Designing a minibinder against UPF0235 protein S225a_22320

The site on UPF0235 protein S225a_22320, from Candidatus Brocadiales, mixes two kinds of chemistry. Its strands carry nonpolar side chains among charged ones, so a binder must cover greasy surface without cutting nearby polar groups off from water or a partner. All structures here are modeled, and every effect on binding is a prediction drawn from them rather than a measurement.

Target sequence: MIIIREVDGGVIVSVKVQPNASKDRVVGMHADQIKIAVTVAPEKGKANKAVIKVLSRLLGIKNSDIQIISGETSRDKKVFIKNISEEDINRVI

Starting binder, 85 residues: SREEIIEEIRAILKEMGPSPRRALRRKARKLAKQGLSPEEIDEAMQSDPKFSEAFEEIMARLVVRLGNFPNAAEVRQLIVEVLLQ

Predicted structure:
């Protein structure tokens, strides 16, 4: 599966957002994407903040090391995570 | 800075070669002729795999060069601006 692209400075991951869930969490890997459930309604700014928070907690890194770089208004997002390898992601998912 | 972003954009567009670069320019220009704003062209272009790959490479180079995240939407909009020149 090609859901994690190693790049200079970190990784870029493909994320599918599942809004209106019972809790914020990583659901799993589906269709070459990391599926992330969030409790917030699909209001754009809140969902993006929740995604960053879930990934920050999972990986043990700062929010500032995580940026949604595409799909800001979409459930299909690309997320750049600084100073992380593909192995680091695979270890916790 | 804006100048550093444009420098990396031009480098990546040159490196991808004339055929893919021309295809992206043609697509952006077609959308502009249809009356789409640069923001709307940005949104439409994001589904193109060559645009996405170039953007991601530009972001990676900028993160290393700048030591922090540039604004992703600003970078995408500048790519569109360069394509339309």

At the start, binder helix 4 lies against target Val7, Asp8, Ile12, Ile69, Phe80 and Lys82, and forms salt bridges with target Arg5 and Lys78. The following loop covers the region around target Gln67, and helix 5 meets target Ile69 and Glu72. Each design mutates the binder and is compared with the parent sequence, meaning the best one so far.

1. Predicted binding after Glu43Asp is about the same. This helix 3 residue has no steady target contact in either form, and shortening it while keeping its charge appears to matter little. The parent sequence stays.

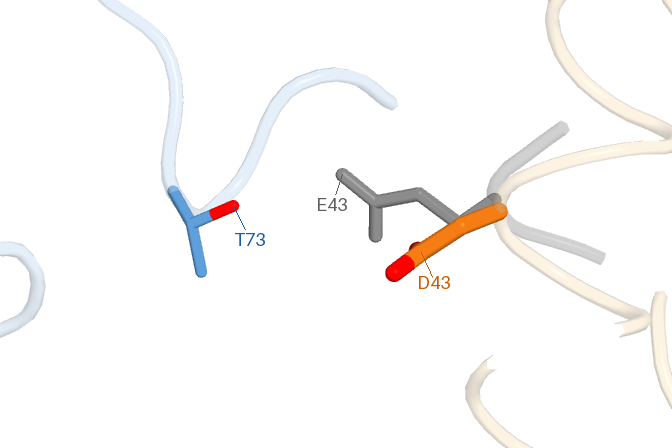
Glu43Asp near target Thr73, with the old side chain in gray, the new one in orange and the target in blue. Here and below, any dashes link polar atoms that lie close in one sampled model; the text goes by what most predictions agree on, which may be fewer bonds.

2. Arg61Ala is predicted to destabilize binding, and is dropped. Neither residue at this helix 4 position holds a target contact, and binder Met59 even gains packing on target Ile69. The contacts do not explain the loss, though the arginine may support the binder's own structure.

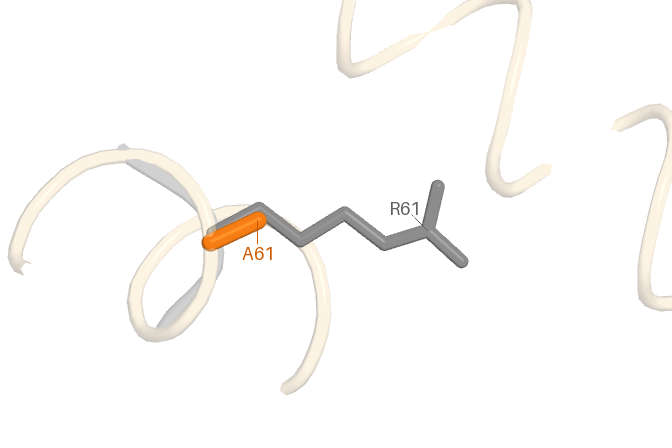
Arg61Ala, with no target residue close enough to be drawn.

3. With Phe69His, modeled binding drops sharply. From the loop after helix 4, the phenylalanine rests against target Asp65, Ile66, Gln67, Phe80 and Lys82, whereas histidine only grazes Gln67. Among other changes, binder Phe55 leaves target Ile69 and binder Glu57 loses its salt bridge to target Arg5. A smaller, more polar ring probably covers this patch poorly. Phe69 stays.

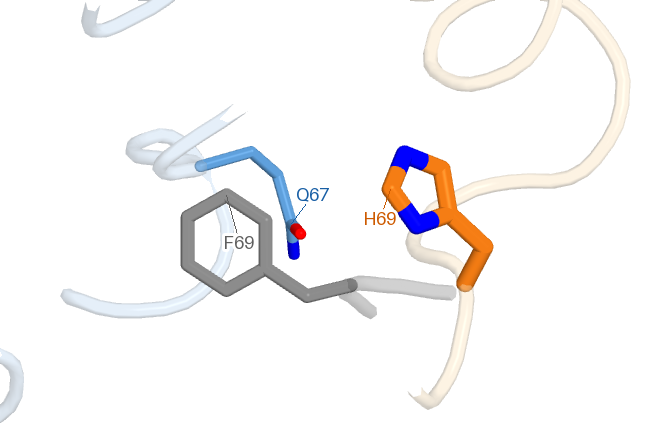
Phe69His and target Gln67, with the old binder laid onto the new pose.

4. Ala60Thr greatly weakens predicted affinity for the target. The alanine, in helix 4, sits against target Val7, Asp8 and Phe80. With threonine, the binder has no reliable placement, so new contacts cannot be read. A branched side chain may be too bulky where the helix comes this close. The mutation is dropped.

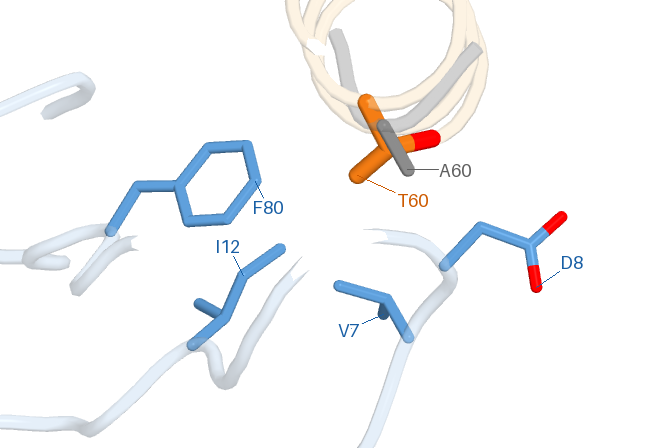
Ala60Thr among target Val7, Asp8, Ile12 and Phe80.

5. Binding after Ala60His is expected to be much weaker. A polar ring replaces the methyl group facing target Val7, Asp8 and Phe80, and again the model cannot place the binder with confidence. Crowding is a plausible cause, and the parent sequence stands.

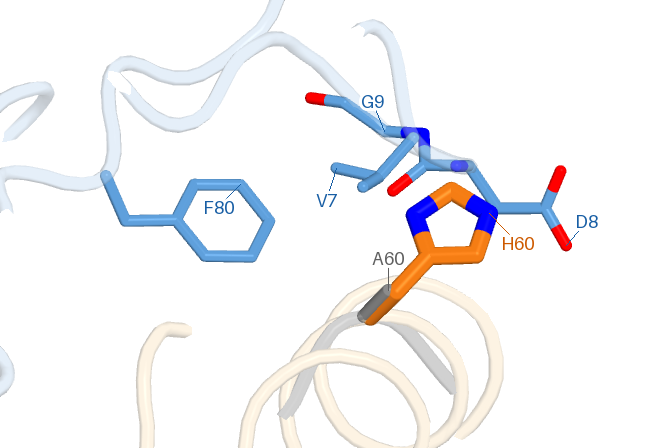
Ala60His laid onto the earlier design's pose, beside target Val7, Asp8, Gly9 and Phe80.

6. Ala60Val is strongly destabilizing for binding in the model. Valine still meets target Val7, Asp8 and Phe80, but binder Met59 loses Phe80, while the binder's loop gains contacts with target Lys82 and Ser64. Since valine is nonpolar and also fares badly, size is a likelier problem here than polarity. Alanine stays.

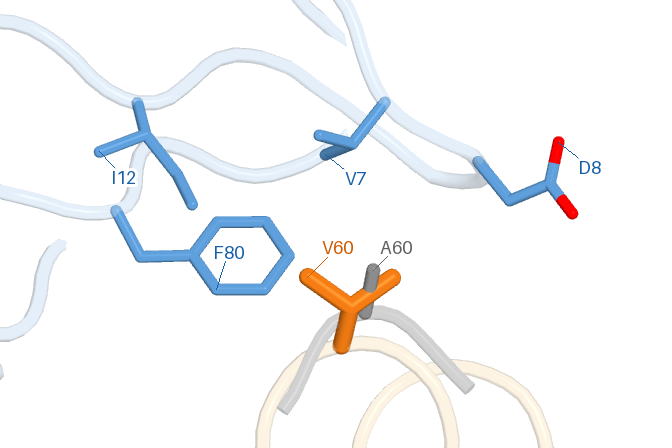
Ala60Val among target Val7, Asp8, Ile12 and Phe80.

7. With Gln46Met, predicted binding rises. The glutamine, in helix 3, brushes target Ser70 and Gly71, and methionine brushes only Ser70. A nonpolar side chain may be easier to shield from water at the rim than an unpaired amide, but such faint contacts leave the cause uncertain. This design becomes the parent sequence.

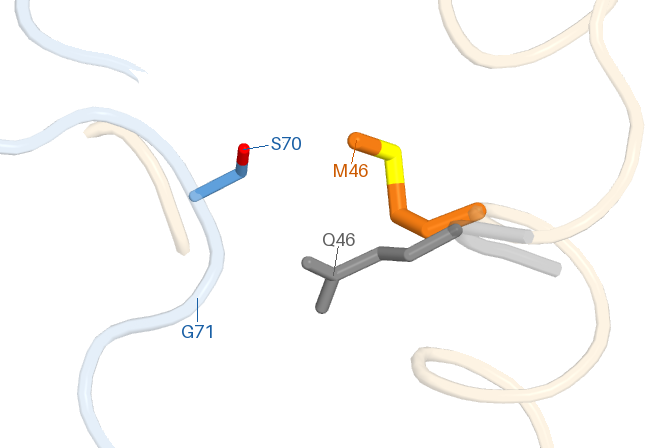
Gln46Met beside target Ser70 and Gly71.

8. Phe69Pro greatly weakens computed affinity. Like histidine, proline gives up the broad contact with target Asp65, Ile66, Phe80 and Lys82 and only skims Gln67. The Phe55 packing and Glu57 salt bridge of the binder are lost again. Proline also constrains the backbone, but the shared result suggests that the loop needs its large nonpolar ring. The mutation is dropped.

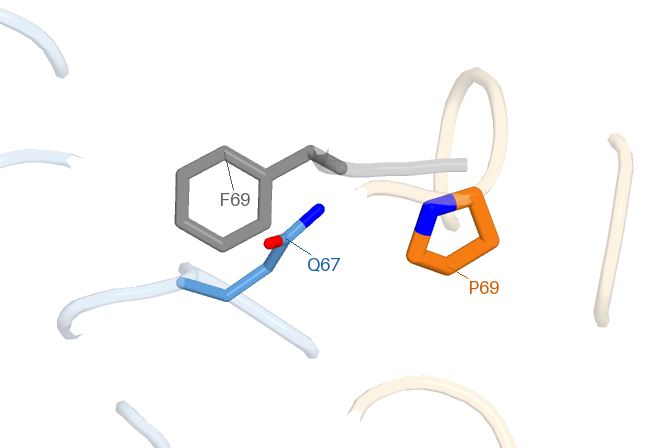
Phe69Pro and target Gln67, with the old binder laid onto the new pose.

9. Predicted binding after Arg76Val is much weaker. From helix 5, the arginine hydrogen-bonds to the backbone of target Ile69 and forms a salt bridge with target Glu72. Valine, short and uncharged, makes no lasting contact. Losing both the reach and the charge probably accounts for the result, and Arg76 stays.

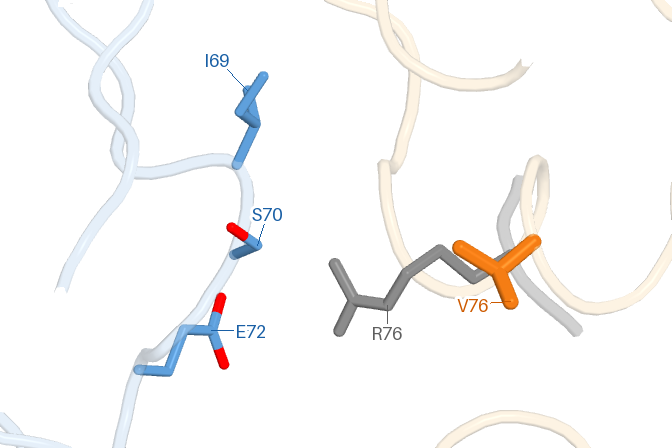
Arg76Val opposite target Ile69, Ser70 and Glu72.

10. Ala72Ser is predicted to destabilize binding severely. The alanine, in helix 5, lies against target Ile69, and serine trades that packing for a hydrogen bond to target Glu72. The bond may not repay the cost of taking a hydroxyl out of water beside a nonpolar side chain. The parent sequence is unchanged.

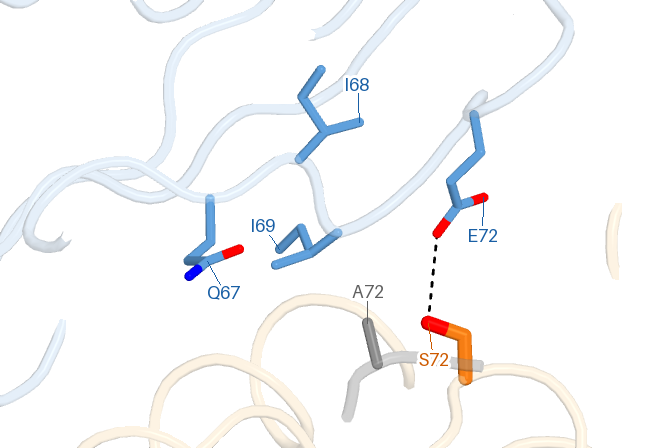
Ala72Ser near target Gln67, Ile68, Ile69 and Glu72.

11. With Glu7Ala, modeled binding rises. This helix 1 position has no steady target contact before or after, yet the contacts of helix 4 change. Binder Glu53 gains packing and a backbone hydrogen bond with target Arg5, and binder Glu56 moves from target Ile12 to Ile69. Binder Phe55 and Met59 release target Ile69 and Phe80, respectively. The effect is presumably indirect, perhaps through alanine's preference for helices or the removal of a charge. The parent sequence now carries Glu7Ala and Gln46Met.

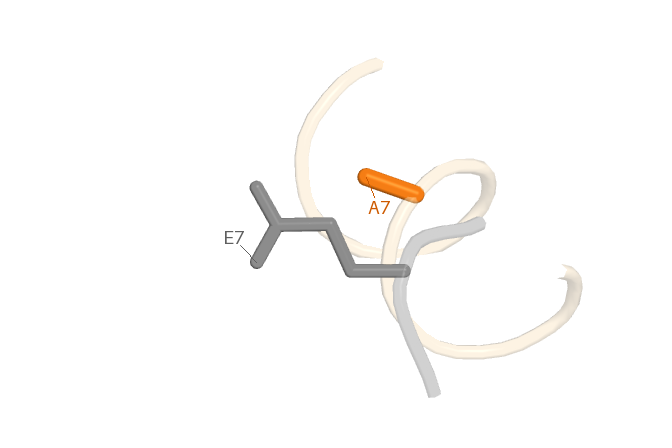
Glu7Ala, with the old binder laid onto the new pose and no target residue near enough to be drawn.

12. Ala72Ser, made on the new parent sequence, greatly weakens predicted affinity. This time serine keeps the packing on target Ile69 and hydrogen-bonds to both its backbone and target Glu72, while binder Val63 and Val64 lose target Gln67 and Phe80. Lost Ile69 packing therefore cannot explain both serine results. A hydroxyl seems to suit this close approach poorly even when it finds partners, and alanine stays.

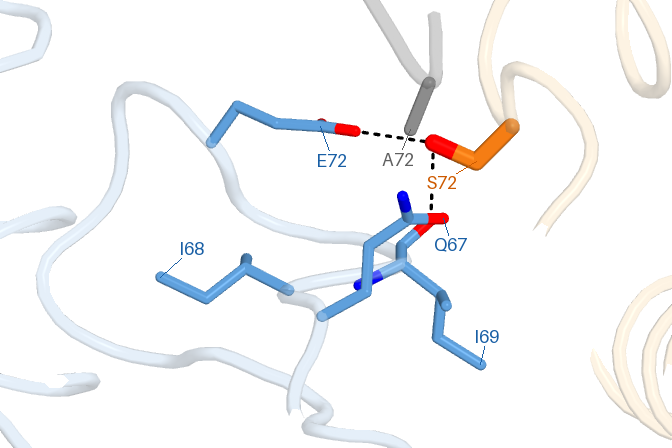
Ala72Ser on the new parent sequence, near target Gln67, Ile68, Ile69 and Glu72.

13. Binding after Pro20Thr is computed to be about the same. Neither residue at this helix 2 position has a steady hold on the target, but the binder shifts. Binder Glu39 reaches target Thr73 and binder Asp42 reaches Ser70 and Gly71, while binder Glu53 and Glu56 leave target Arg5 and Ile69. Gains and losses may cancel. The mutation is not carried forward.

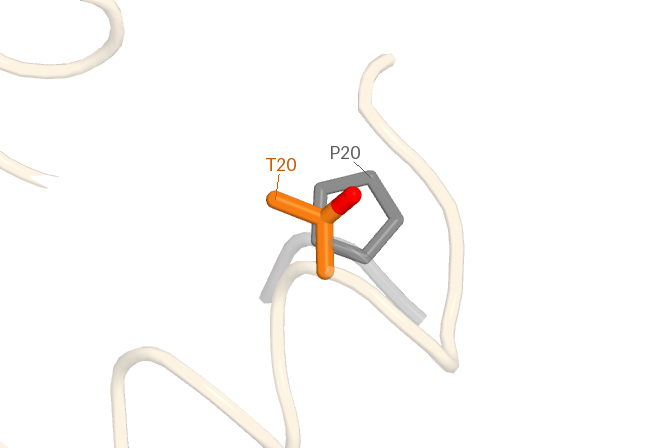
Pro20Thr, with the old binder laid onto the new pose and no target residue near enough to be drawn.

14. Ala60Ile is strongly destabilizing for predicted binding. In this parent sequence the alanine touches only target Phe80, and isoleucine adds Val7, Asp8 and Ile12. However, binder Glu53 loses target Arg5 and binder Glu56 loses Ile69. As with the other replacements here, added bulk probably keeps helix 4 from seating well, despite the wider contact. Ala60 stays.

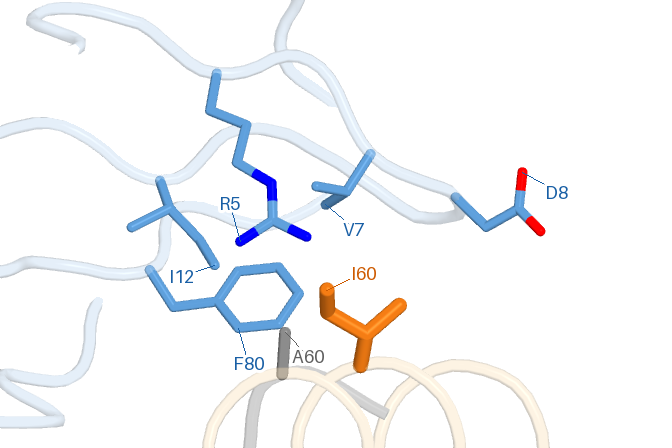
Ala60Ile among target Arg5, Val7, Asp8, Ile12 and Phe80.

15. With Pro38Leu, expected binding drops. The position, in helix 3, makes no steady target contact with either residue. Binder Glu56 and Met59 come off target Ile69 as Phe55 returns to it, and binder Glu57 ends up near the like charge of target Asp8. Proline may help set the binder's shape, and it is retained.

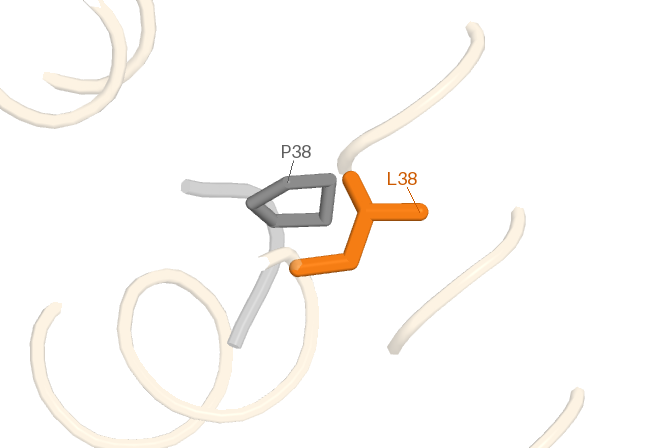
Pro38Leu, with no target residue close enough to be drawn.

16. Ile6Lys weakens predicted affinity. Neither side chain at this helix 1 position engages the target, and the only loss at the interface is the packing of binder Arg76 on target Ser70. A charge in place of isoleucine could disturb the binder's own packing, though the contacts do not show this. The mutation is dropped.

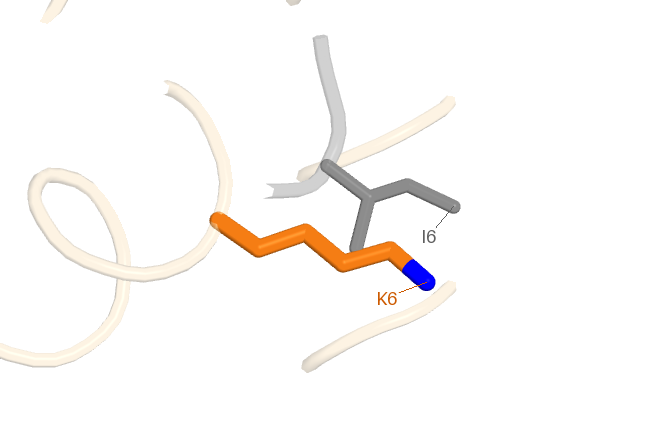
Ile6Lys, with no target residue close enough to be drawn.

17. Modeled binding after Glu53Ala is weaker. The glutamate, in helix 4, lies along target Arg5 and shares a backbone hydrogen bond with it, whereas alanine hardly reaches it. Binder Glu56 and Met59 also leave target Ile69, although other packing returns. The longer side chain probably helps seat this end of the helix, and Glu53 stays.

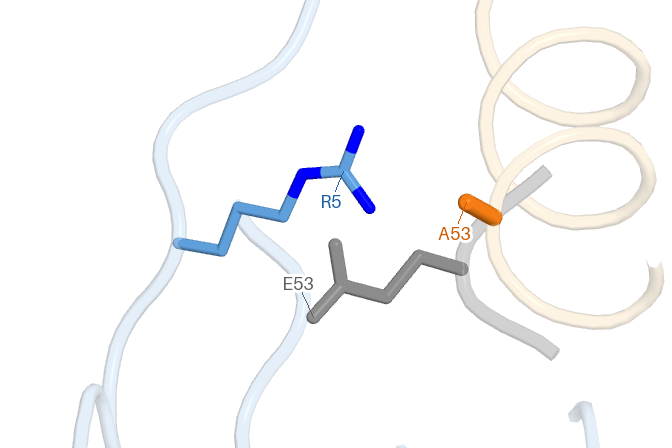
Glu53Ala beside target Arg5.

18. Met59Phe is predicted to be strongly destabilizing for binding. The methionine, in helix 4, rests on target Ile69, and phenylalanine touches both Ile69 and Phe80. Meanwhile binder Glu53 loses target Arg5 and binder Val63 loses Gln67. A rigid ring may displace the helix where a flexible chain can adapt. The mutation is dropped.

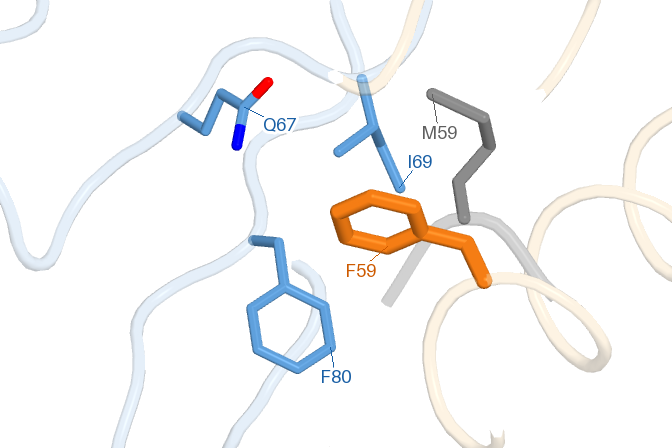
Met59Phe among target Gln67, Ile69 and Phe80.

The best design overall is design 11, which carries Glu7Ala and Gln46Met. It is predicted to bind far better than the starting binder, and its interface is modeled with confidence.

Final sequence: SREEIIAEIRAILKEMGPSPRRALRRKARKLAKQGLSPEEIDEAMMSDPKFSEAFEEIMARLVVRLGNFPNAAEVRQLIVEVLLQ

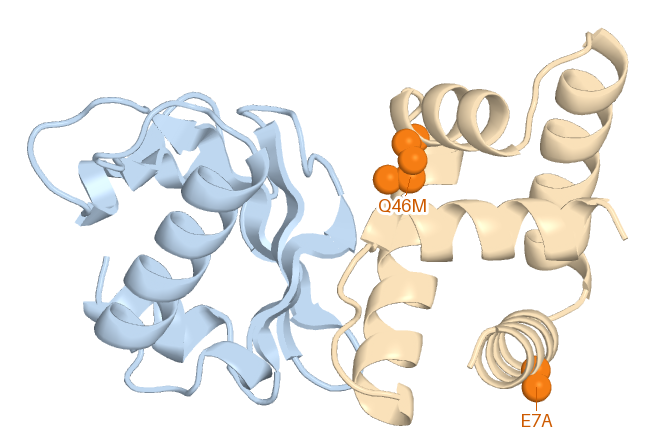
The final complex, with the target in pale blue, the binder in pale orange and the side chains that differ from the start as orange spheres.

The predictions favor a close, nonpolar fit over target Ile69 and Phe80. Flexible Met59 and small Ala72 on the binder cover Ile69, while Ala60, Val63 and Val64 cover Phe80. In the loop, phenylalanine at binder position 69 is strongly preferred to histidine or proline. Its role is less clear in the final model, where it keeps only a backbone hydrogen bond to target Gln67, and binder Asn68 bonds to the backbone of target Ser64 and Ile66.

Around this center, the predictions favor long, charged side chains. Binder Glu53 lies along target Arg5, Glu56 pairs with target Arg5 and Lys78, and Arg76 reaches target Glu72 and the Ile69 backbone. Outside the main interface, they favor methionine at binder position 46 and alanine at 7, along with keeping Ile6, Pro38 and Arg61, for reasons the contacts do not settle.

The models argue against enlarging binder Ala60, placing a ring at 59, adding a hydroxyl at 72, or shortening Glu53 or Arg76. On this surface, extra contacts at the mutated position can still come with much weaker predicted binding.